# Reading an antibody interface on a DUF1840 protein

An arginine projects from a helix of our target, a DUF1840 domain-containing protein from Alcaligenaceae, and meets both chains of an antibody Fv. Every complex here is a computed model, and every binding outcome a prediction rather than a measurement.

Target: MLVVFHSKAAAEVLMFKEHALPILKAAGKPYTDSMPDRGVITRDQLAQAIAGIENAISANPDSAIPFDNDQNDSKEHPVSQAVSFRRRAWPLLAMLKLSRDEDADVLWEPAPTTW

Starting Fv: VH: EVQLVQSGAEVKKPGASVKVSCKASGYTFAIYFMYWVRQAPGQGLEWIGEIFPYIDYTNFNEKFKSRATLTVDTSTSTAYLELSSLRSEDTAVYYCARLDEVSYWGQGTLVTVSS VL: DIQMTQSPSSLSASVGDRVTITCKASQNINKYLAWFQQKPGKAPKGLIYSASYLQSGVPSRFSGSGSGTDFTLTISSLQPEDFATYYCQQDYGGSITFGQGTKVEIK

Here is the predicted structure of the unmutated complex.
């Protein structure tokens, strides 16, 4: 199922629940095998959510590039499952950071069938 | 609505460079990957590279890594592909695209390389 | 790089036929596979994401299945507007790769 993330700080981010689940778990949500169709990361939770997702990206050695840091001069080693996770996580992580800067909640809900 | 509008067709001589623009609208430009793909006449689709504007992260097909440059101007929501040292084999339609959980494609830019 | 091999390279079929196109990855790509339709002189159009999810506005006669290395695009009842070239694409690895394409011609 496709969900849409909303914030007044950024345009919508679309994501399949199967891709969103590991990101939301990294963000500190108590989910295990499934996530709700609707939810919120409140403005007070954003700092923890951002740190959790960044740690998940850094803890995978195949994800050598830190999201918030300047890119190193060292050779990039793109590989494997970590790249596919990072490609999905980066848009949501960027939305969370924009939302933190504007003191805004991030919500998600089922995507409209007419996307 | 999401739209990707590319610059017009180009005719170049071997050894020259070309810079194709892709102006995005209808979404938060900075928080989505932009992909560049080309198609030679009568041939299939070939990935050139990707850019994530928020952190200016780039990743390239090794075939193009030495000749391709991807840049963005976030103030105008515009992505750029520059390809140098052009050869006749670089004659193709060049596309910008968002290839996340949903795809949006530019109309394409024909680049013709002939002496 | 992860190689994507489509079969067949081309086919001819009649309106109303069931058409099946396969895509094989050189390694396990989980479900990180998309299908695109391209008509002559047009940009590609997204059909299927994550192996089996239809993009909004895509007719329900299109379906996708598979995981791991073997994937299938099915058109349950071919229509005249389905004359096109179809591509699979993976975004599992560090490089994005496309299948070579399957041209579908209407008899």
């Amino acid at each position: 199922m496709l969900v849409v993330f909303h914030s007044k700080a950024a345009a919508e981010v679309l994501m399949f629940k199967e891709h969103a689940l590991p990101i939301l778990k990294a963000a500190g949500k108590p989910y295990t095998d499934s996530m709700p169709d609707r939810g919120v990361i409140t403005r007070d939770q954003l700092a923890q959510a951002i740190a959790g997702i960044e740690n998940a990206i850094s803890a995978n050695p195949d994800s050598a590039i830190p999201f918030d840091n300047d890119q190193n001069d060292s050779k990039e080693h793109p590989v494997s499952q970590a790249v596919s996770f990072r490609r999905r996580a980066w848009p949501l992580l960027a939305m969370l950071k924009l939302s933190r800067d504007e003191d805004a909640d991030v919500l998600w809900e089922p995507a409209p069938t007419t996307w | 609505e999401v739209q990707l509008v590319q610059s017009g067709a180009e005719v170049k001589k071997p050894g020259a460079s070309v810079k194709v623009s892709c102006k995005a609208s209808g979404y938060t430009f900075a928080i989505y990957f932009m992909y560049w793909v080309r198609q030679a006449p009568g041939q299939g689709l070939e990935w050139i590279g990707e850019i994530f504007p928020y952190i200016d992260y780039t990743n390239f097909n090794e075939k193009f890594k030495s000749r391709a440059t991807l840049t963005v101007d976030t103030s105008t929501s515009t992505a750029y592909l520059e390809l140098s040292s052009l050869r006749s084999e670089d004659t193709a339609v060049y596309y910008c695209a968002r290839l996340d959980e949903v795809s949006y494609w530019g109309q394409g830019t024909l680049v013709t390389v002939s002496s | 790089d992860i190689q994507m091999t489509q079969s067949p390279s081309s086919l001819s079929a009649s309106v109303g036929d069931r058409v099946t196109i396969t895509c094989k990855a050189s390694q396990n790509i989980n479900k990180y596979l998309a299908w695109f339709q391209q008509k002559p002189g047009k940009a590609p159009k997204g059909l299927i994401y994550s192996a089996s999810y239809l993009q909004s506005g895509v007719p329900s006669r299109f379906s996708g299945s598979g995981s791991g290395t073997d994937f299938t695009l099915t058109i349950s009842s071919l229509q005249p507007e389905d004359f096109a070239t179809y591509y699979c694409q993976q975004d599992y690895g560090g490089s994005i790769t496309f299948g070579q394409g399957t041209k579908v011609e209407i008899k």

Antibody residues carry HC (heavy chain) or LC (light chain), numbered sequentially along each chain; unmarked residues are the target's. That arginine is Arg87. Nearby lie Trp90, Pro91 and Ala94, while a strand presents Leu14, Met15 and Phe16. Each design modifies the parent, our best sequence so far.

## Design 1

What happens with arginine in place of HC Phe52 and asparagine in place of HC Tyr57?

Prediction: Binding is predicted to weaken sharply. In the parent, these CDR-H2 rings flank Trp90, with HC Phe52 also reaching Phe67, Pro91 and Ala94, and HC Tyr57 hydrogen-bonding to Arg86. The variant cannot be placed reliably, perhaps because polar groups suit this greasy patch poorly.

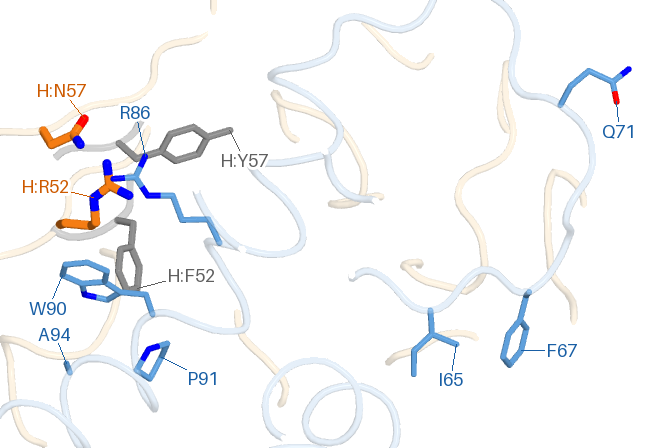
Arginine in place of HC Phe52 and asparagine in place of HC Tyr57 near Phe67, Arg86 and Trp90, with old side chains gray, new ones orange and target residues blue. Each close-up shows one of several predicted models, with close polar atoms joined by dashes; the discussion ignores those that don't recur across predictions.

## Design 2

How about tryptophan in place of both HC Thr28 and HC Tyr57?

Prediction: The pair is expected to reduce affinity. HC Trp28 spreads over Ala9, Ala10, Ala11 and Leu98 but gives up threonine's hydrogen bond to the Ala11 backbone. HC Trp57 keeps Trp90 and loses the bond to Arg86. Added bulk apparently fails to repay these losses.

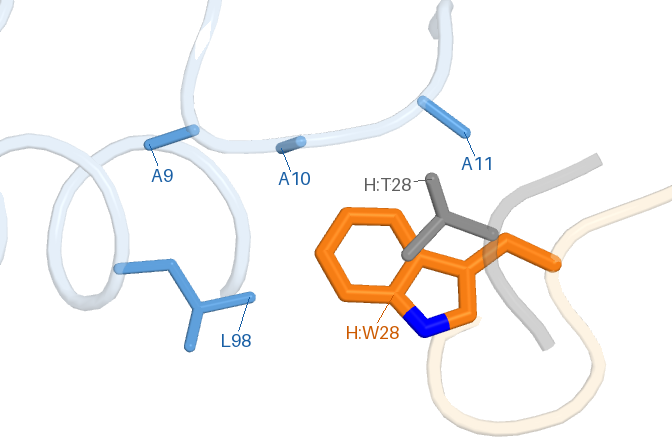
Tryptophan in place of HC Thr28, beside Ala9, Ala10, Ala11 and Leu98.

## Design 3

What follows from tyrosine in place of HC Phe33 and alanine in place of HC Tyr35?

Prediction: The predicted effect is strongly negative. In CDR-H1, HC Phe33 lies against Arg87 and Trp90, while HC Tyr35 only grazes Arg87. No dependable model emerges, so either the added hydroxyl or the removed ring could be responsible.

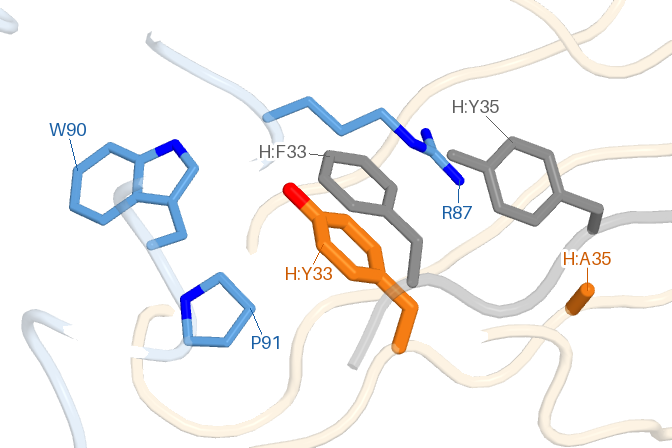
Tyrosine in place of HC Phe33 and alanine in place of HC Tyr35, near Arg87 and Trp90.

## Design 4

And phenylalanine in place of HC Tyr54, with isoleucine in place of LC Gly94?

Prediction: Predicted binding is improved, and this becomes the parent. HC Phe54 keeps Ala94, Lys97 and Leu98 but leaves Phe67. LC Ile94 retains the backbone hydrogen bond to Arg87, and LC Tyr53 gains a bond to Glu18. A plain ring may suit its largely nonpolar surroundings, though neither substitution can be credited alone.

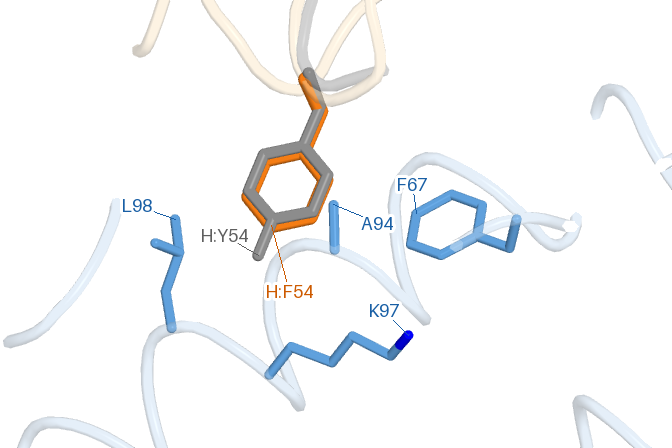
Phenylalanine in place of HC Tyr54, near Phe67, Ala94, Lys97 and Leu98.

## Design 5

What about tryptophan in place of both LC Tyr32 and LC Ile94?

Prediction: These substitutions are predicted to weaken binding. LC Trp32 meets the same His19, Ser84 and Arg88 as the tyrosine, while LC Trp94 holds the Arg87 backbone bond and adds Val83. The contacts do not explain the decline.

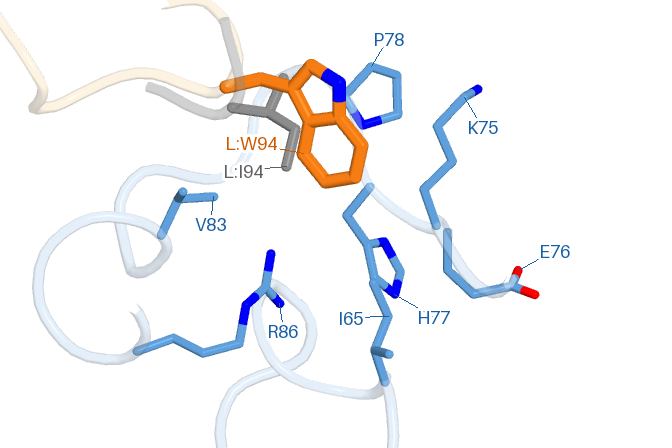
Tryptophan in place of LC Ile94, near Val83 and Arg86.

## Design 6

How does the complex respond to aspartate in place of HC Phe33?

Prediction: This is expected to reduce affinity greatly. The ring against Arg87 and Trp90 is gone, and the model finds no trustworthy arrangement. A carboxylate could in principle pair with arginine, but this position seems to need a broad nonpolar face.

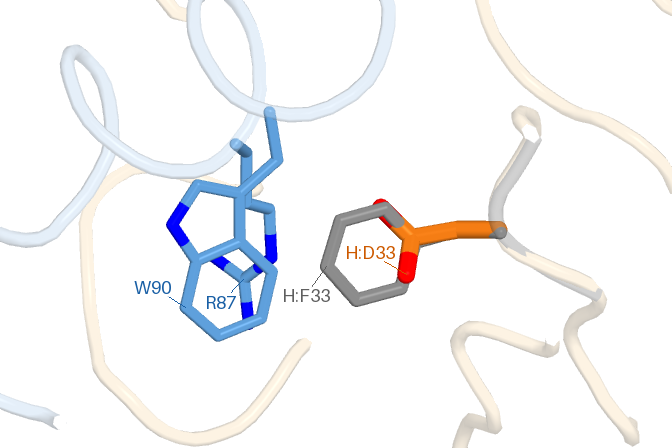
Aspartate in place of HC Phe33, laid onto the parent's pose beside Arg87 and Trp90.

## Design 7

What comes of phenylalanine in place of HC Ile31 and serine in place of HC Phe33?

Prediction: Predicted binding is heavily reduced. The parent's HC Ile31 touches Ala94, but the variant's position is too uncertain to read contacts. Given Design 6, losing the ring beside Trp90 is the likelier cause, although crowding at HC 31 remains possible.

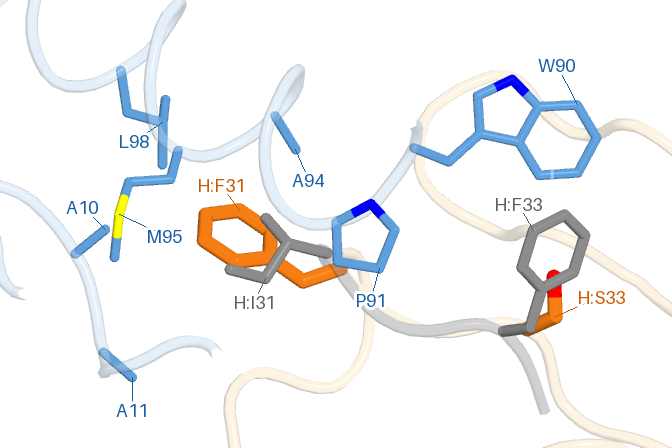
Phenylalanine in place of HC Ile31 and serine in place of HC Phe33, near Trp90, Ala94 and Met95.

## Design 8

What does tyrosine in place of HC Phe52 do?

Prediction: The predicted effect is negative. The new residue stays against Trp90 and hydrogen-bonds to its backbone, but loses Pro91. Accommodating the hydroxyl may pull the ring from its nonpolar seat, so a new hydrogen bond need not be a net gain.

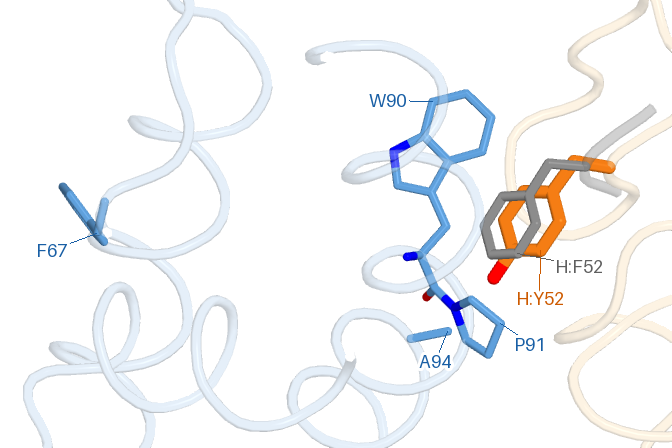
Tyrosine in place of HC Phe52, near Trp90, Pro91 and Ala94.

## Design 9

How about tyrosine in place of HC Glu101 and serine in place of LC Gly93?

Prediction: The pair is expected to enhance affinity and is carried forward. In CDR-H3, tyrosine keeps Leu2, Leu14, Met15, Phe16 and the hydrogen bond to His19, and now also rests against that histidine. LC Ser93 preserves the backbone bond to Arg87. Aromatic packing may outweigh the lost salt bridge to Arg88 and the light chain's lost bonds to Glu18, but serine could contribute too.

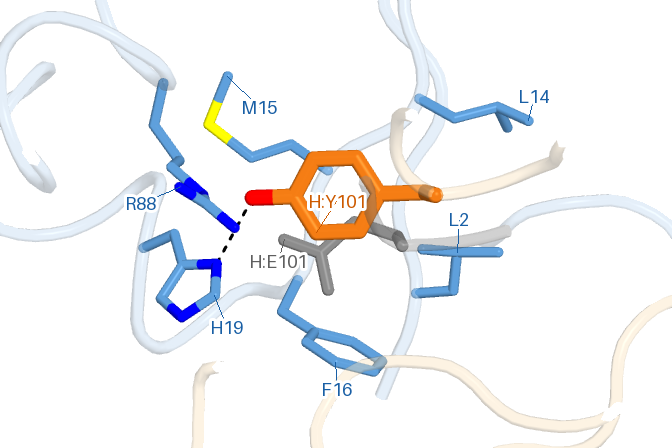
Tyrosine in place of HC Glu101, among Leu14, Met15, Phe16, His19 and Arg88.

## Design 10

What if we put glycine in place of HC Tyr57 and lysine in place of LC Tyr53?

Prediction: Predicted binding is greatly reduced. Glycine scarcely reaches Trp90, and lysine keeps Phe16 but loses a hydrogen bond to the Met1 backbone. Light-chain bonds to Glu76 also vanish. Removing rings from both aromatic patches plausibly costs considerable packing.

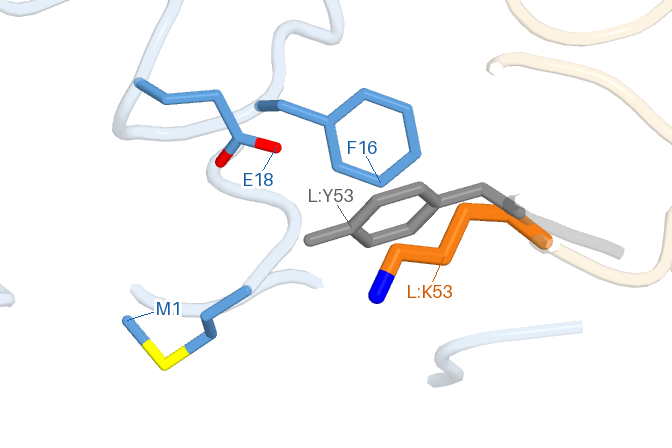
Lysine in place of LC Tyr53, near Met1, Phe16 and Glu18.

## Design 11

What follows from leucine in place of LC Ile94 and tyrosine in place of LC Ile96?

Prediction: Together they are predicted to weaken binding markedly. Leucine still touches Val83, and tyrosine adds a hydrogen bond to its contact with Arg87. However, the backbones of LC 91 and LC 94 both release that arginine, suggesting that the shape of CDR-L3 matters more than an added side-chain bond.

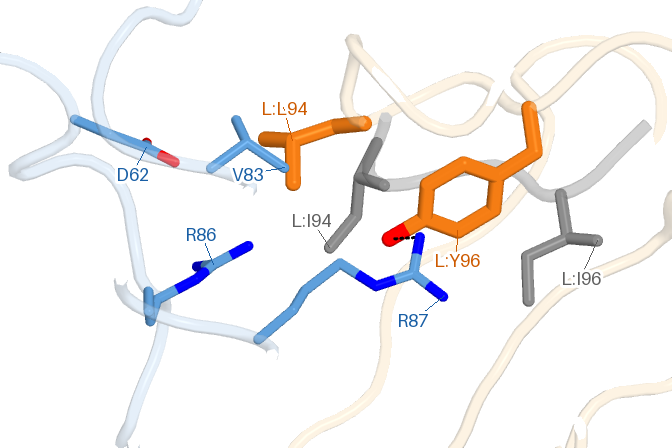
Leucine in place of LC Ile94 and tyrosine in place of LC Ile96, near Val83 and Arg87.

## Design 12

What about histidine in place of HC Tyr32?

Prediction: Histidine is predicted to strengthen binding, giving a new parent. It keeps the hydrogen bond to the Glu12 backbone and recovers contact with Val13, lost in Design 9. HC Ile31 also gains Met95, and HC Tyr101 gains Arg88. The smaller ring may let the heavy chain settle closer.

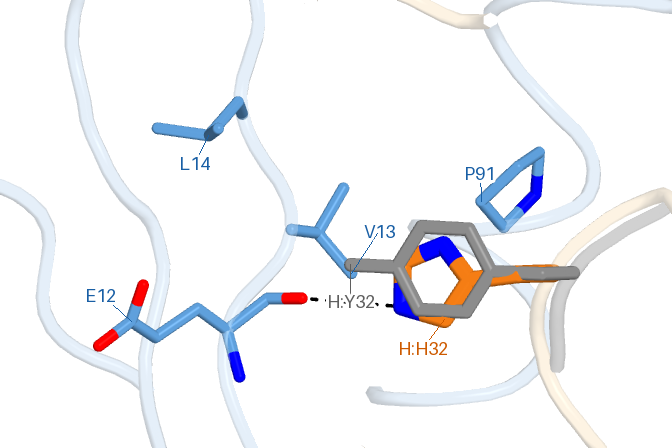
Histidine in place of HC Tyr32, beside Glu12 and Val13.

## Design 13

And tryptophan in place of HC Glu50, with tyrosine in place of LC Asn30?

Prediction: Predicted binding is reduced. Tryptophan trades the Arg87 salt bridge for contact with Trp90, while tyrosine loses the bond to Glu76 and finds no lasting partner. The antibody shifts, and HC Tyr101 leaves His19. The salt bridge may help fix the orientation.

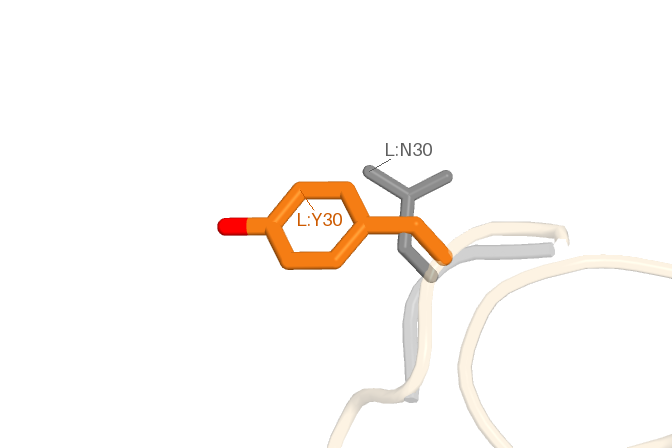
Tyrosine in place of LC Asn30, with the old binder laid onto the new pose and no target residue close enough to draw.

## Design 14

What happens with tyrosine in place of LC Ser56 and threonine in place of LC Ser93?

Prediction: Predicted binding is essentially unchanged, so the parent stays. Tyrosine exchanges a hydrogen bond to the Trp115 backbone for packing along Thr113, Thr114 and Trp115, perhaps an even trade. Threonine keeps the backbone bond to Arg87.

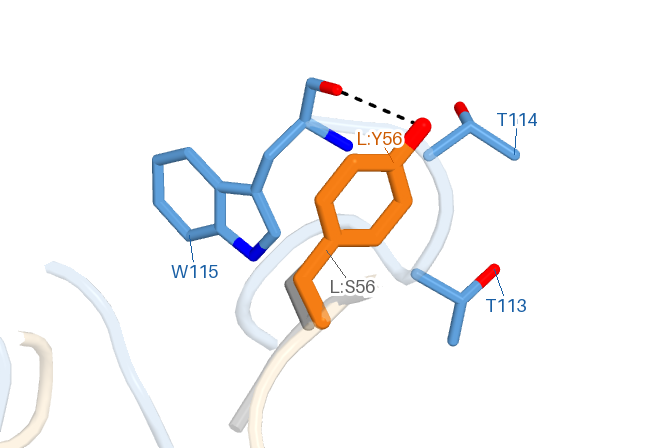
Tyrosine in place of LC Ser56, beside Thr113, Thr114 and Trp115.

## Design 15

What if we put glutamate in place of HC Tyr101 and glycine in place of LC Ser93, reversing Design 9?

Prediction: The predicted effect is neutral, and the parent is retained. Glutamate loses Leu2 and Leu14 but restores the Arg88 salt bridge and hydrogen-bonds to His19 and the Phe16 backbone. Glycine still holds Arg87. With HC His32 present, either pair serves, so the earlier gain may depend on context.

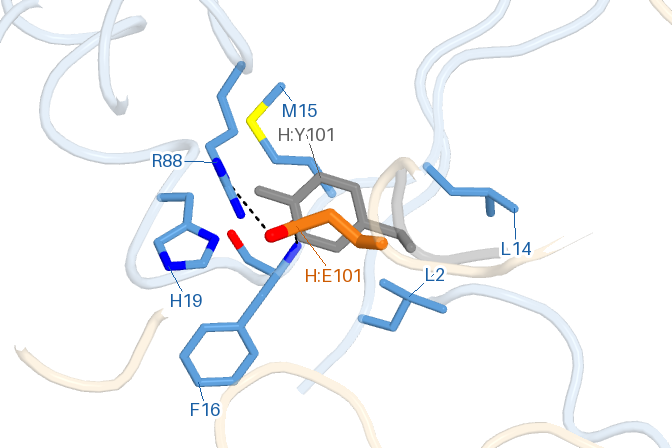
Glutamate in place of HC Tyr101, near Phe16, His19 and Arg88.

## Design 16

How about tyrosine in place of HC Ile55 and asparagine in place of LC Ser50?

Prediction: Affinity is expected to stay about level, and neither substitution is kept. Tyrosine retains Trp90, adds Leu93 and hydrogen-bonds to Lys97, while asparagine touches Phe16 as serine does. The contacts leave the lack of gain unexplained.

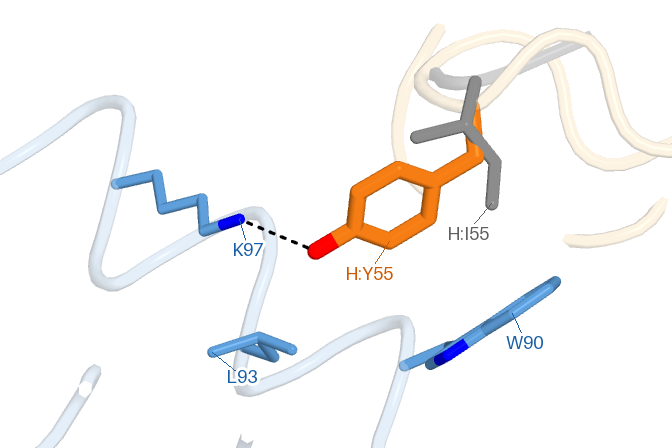
Tyrosine in place of HC Ile55, near Trp90, Leu93 and Lys97.

## Design 17

What does lysine in place of HC Phe52 do?

Prediction: Lysine is expected to reduce affinity severely. The ring covering Trp90, Pro91 and Ala94 disappears, and no credible complex forms in the model. As with arginine in Design 1, a flexible cation probably fits this nonpolar surface badly.

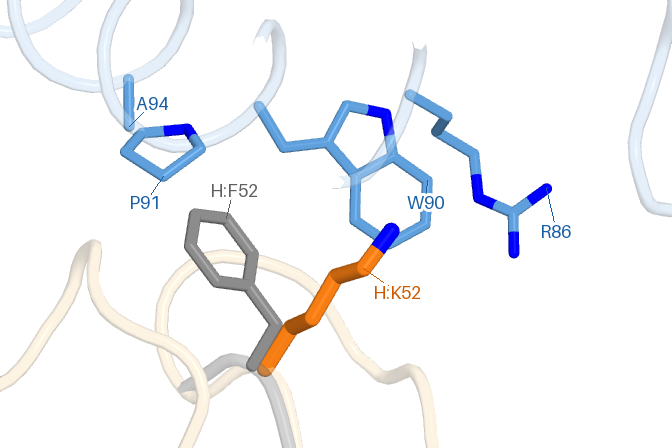
Lysine in place of HC Phe52, laid onto the parent's pose near Trp90, Pro91 and Ala94.

## What the target asks of a binder

Design 12 is the best overall, with a confidently modeled interface and predicted binding far better than at the start. It carries HC His32, HC Phe54, HC Tyr101, LC Ser93 and LC Ile94.

Final Fv: VH: EVQLVQSGAEVKKPGASVKVSCKASGYTFAIHFMYWVRQAPGQGLEWIGEIFPFIDYTNFNEKFKSRATLTVDTSTSTAYLELSSLRSEDTAVYYCARLDYVSYWGQGTLVTVSS VL: DIQMTQSPSSLSASVGDRVTITCKASQNINKYLAWFQQKPGKAPKGLIYSASYLQSGVPSRFSGSGSGTDFTLTISSLQPEDFATYYCQQDYSISITFGQGTKVEIK

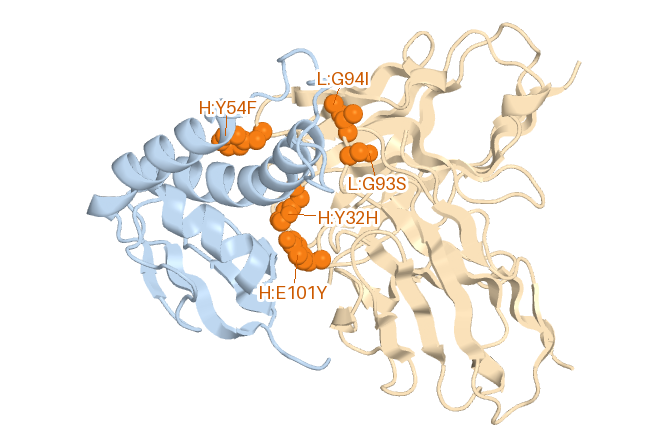
The final complex, with the target pale blue, the binder pale orange and side chains that differ from the start as orange spheres.

The predictions favor phenylalanine at HC 33 and HC 52, around Trp90, with support from HC Tyr57 and HC Phe54 along the same helix. For Arg87, they favor an acidic partner at HC 50 and a CDR-L3 backbone that keeps its hydrogen bonds, with LC Asp91 also pairing with Arg88. These preferences beyond the two central rings rest on paired substitutions or retained contacts, so they are less certain.

Along the strand, the models prefer histidine to tyrosine at HC 32, while HC 101 accepts tyrosine or glutamate, both able to hydrogen-bond to His19. HC 55, LC 50, LC 56 and LC 93 appear tolerant. The predictions argue against charge at HC 33 or HC 52, even a hydroxyl at HC 52, and added bulk that comes at the cost of the bonds holding Arg87.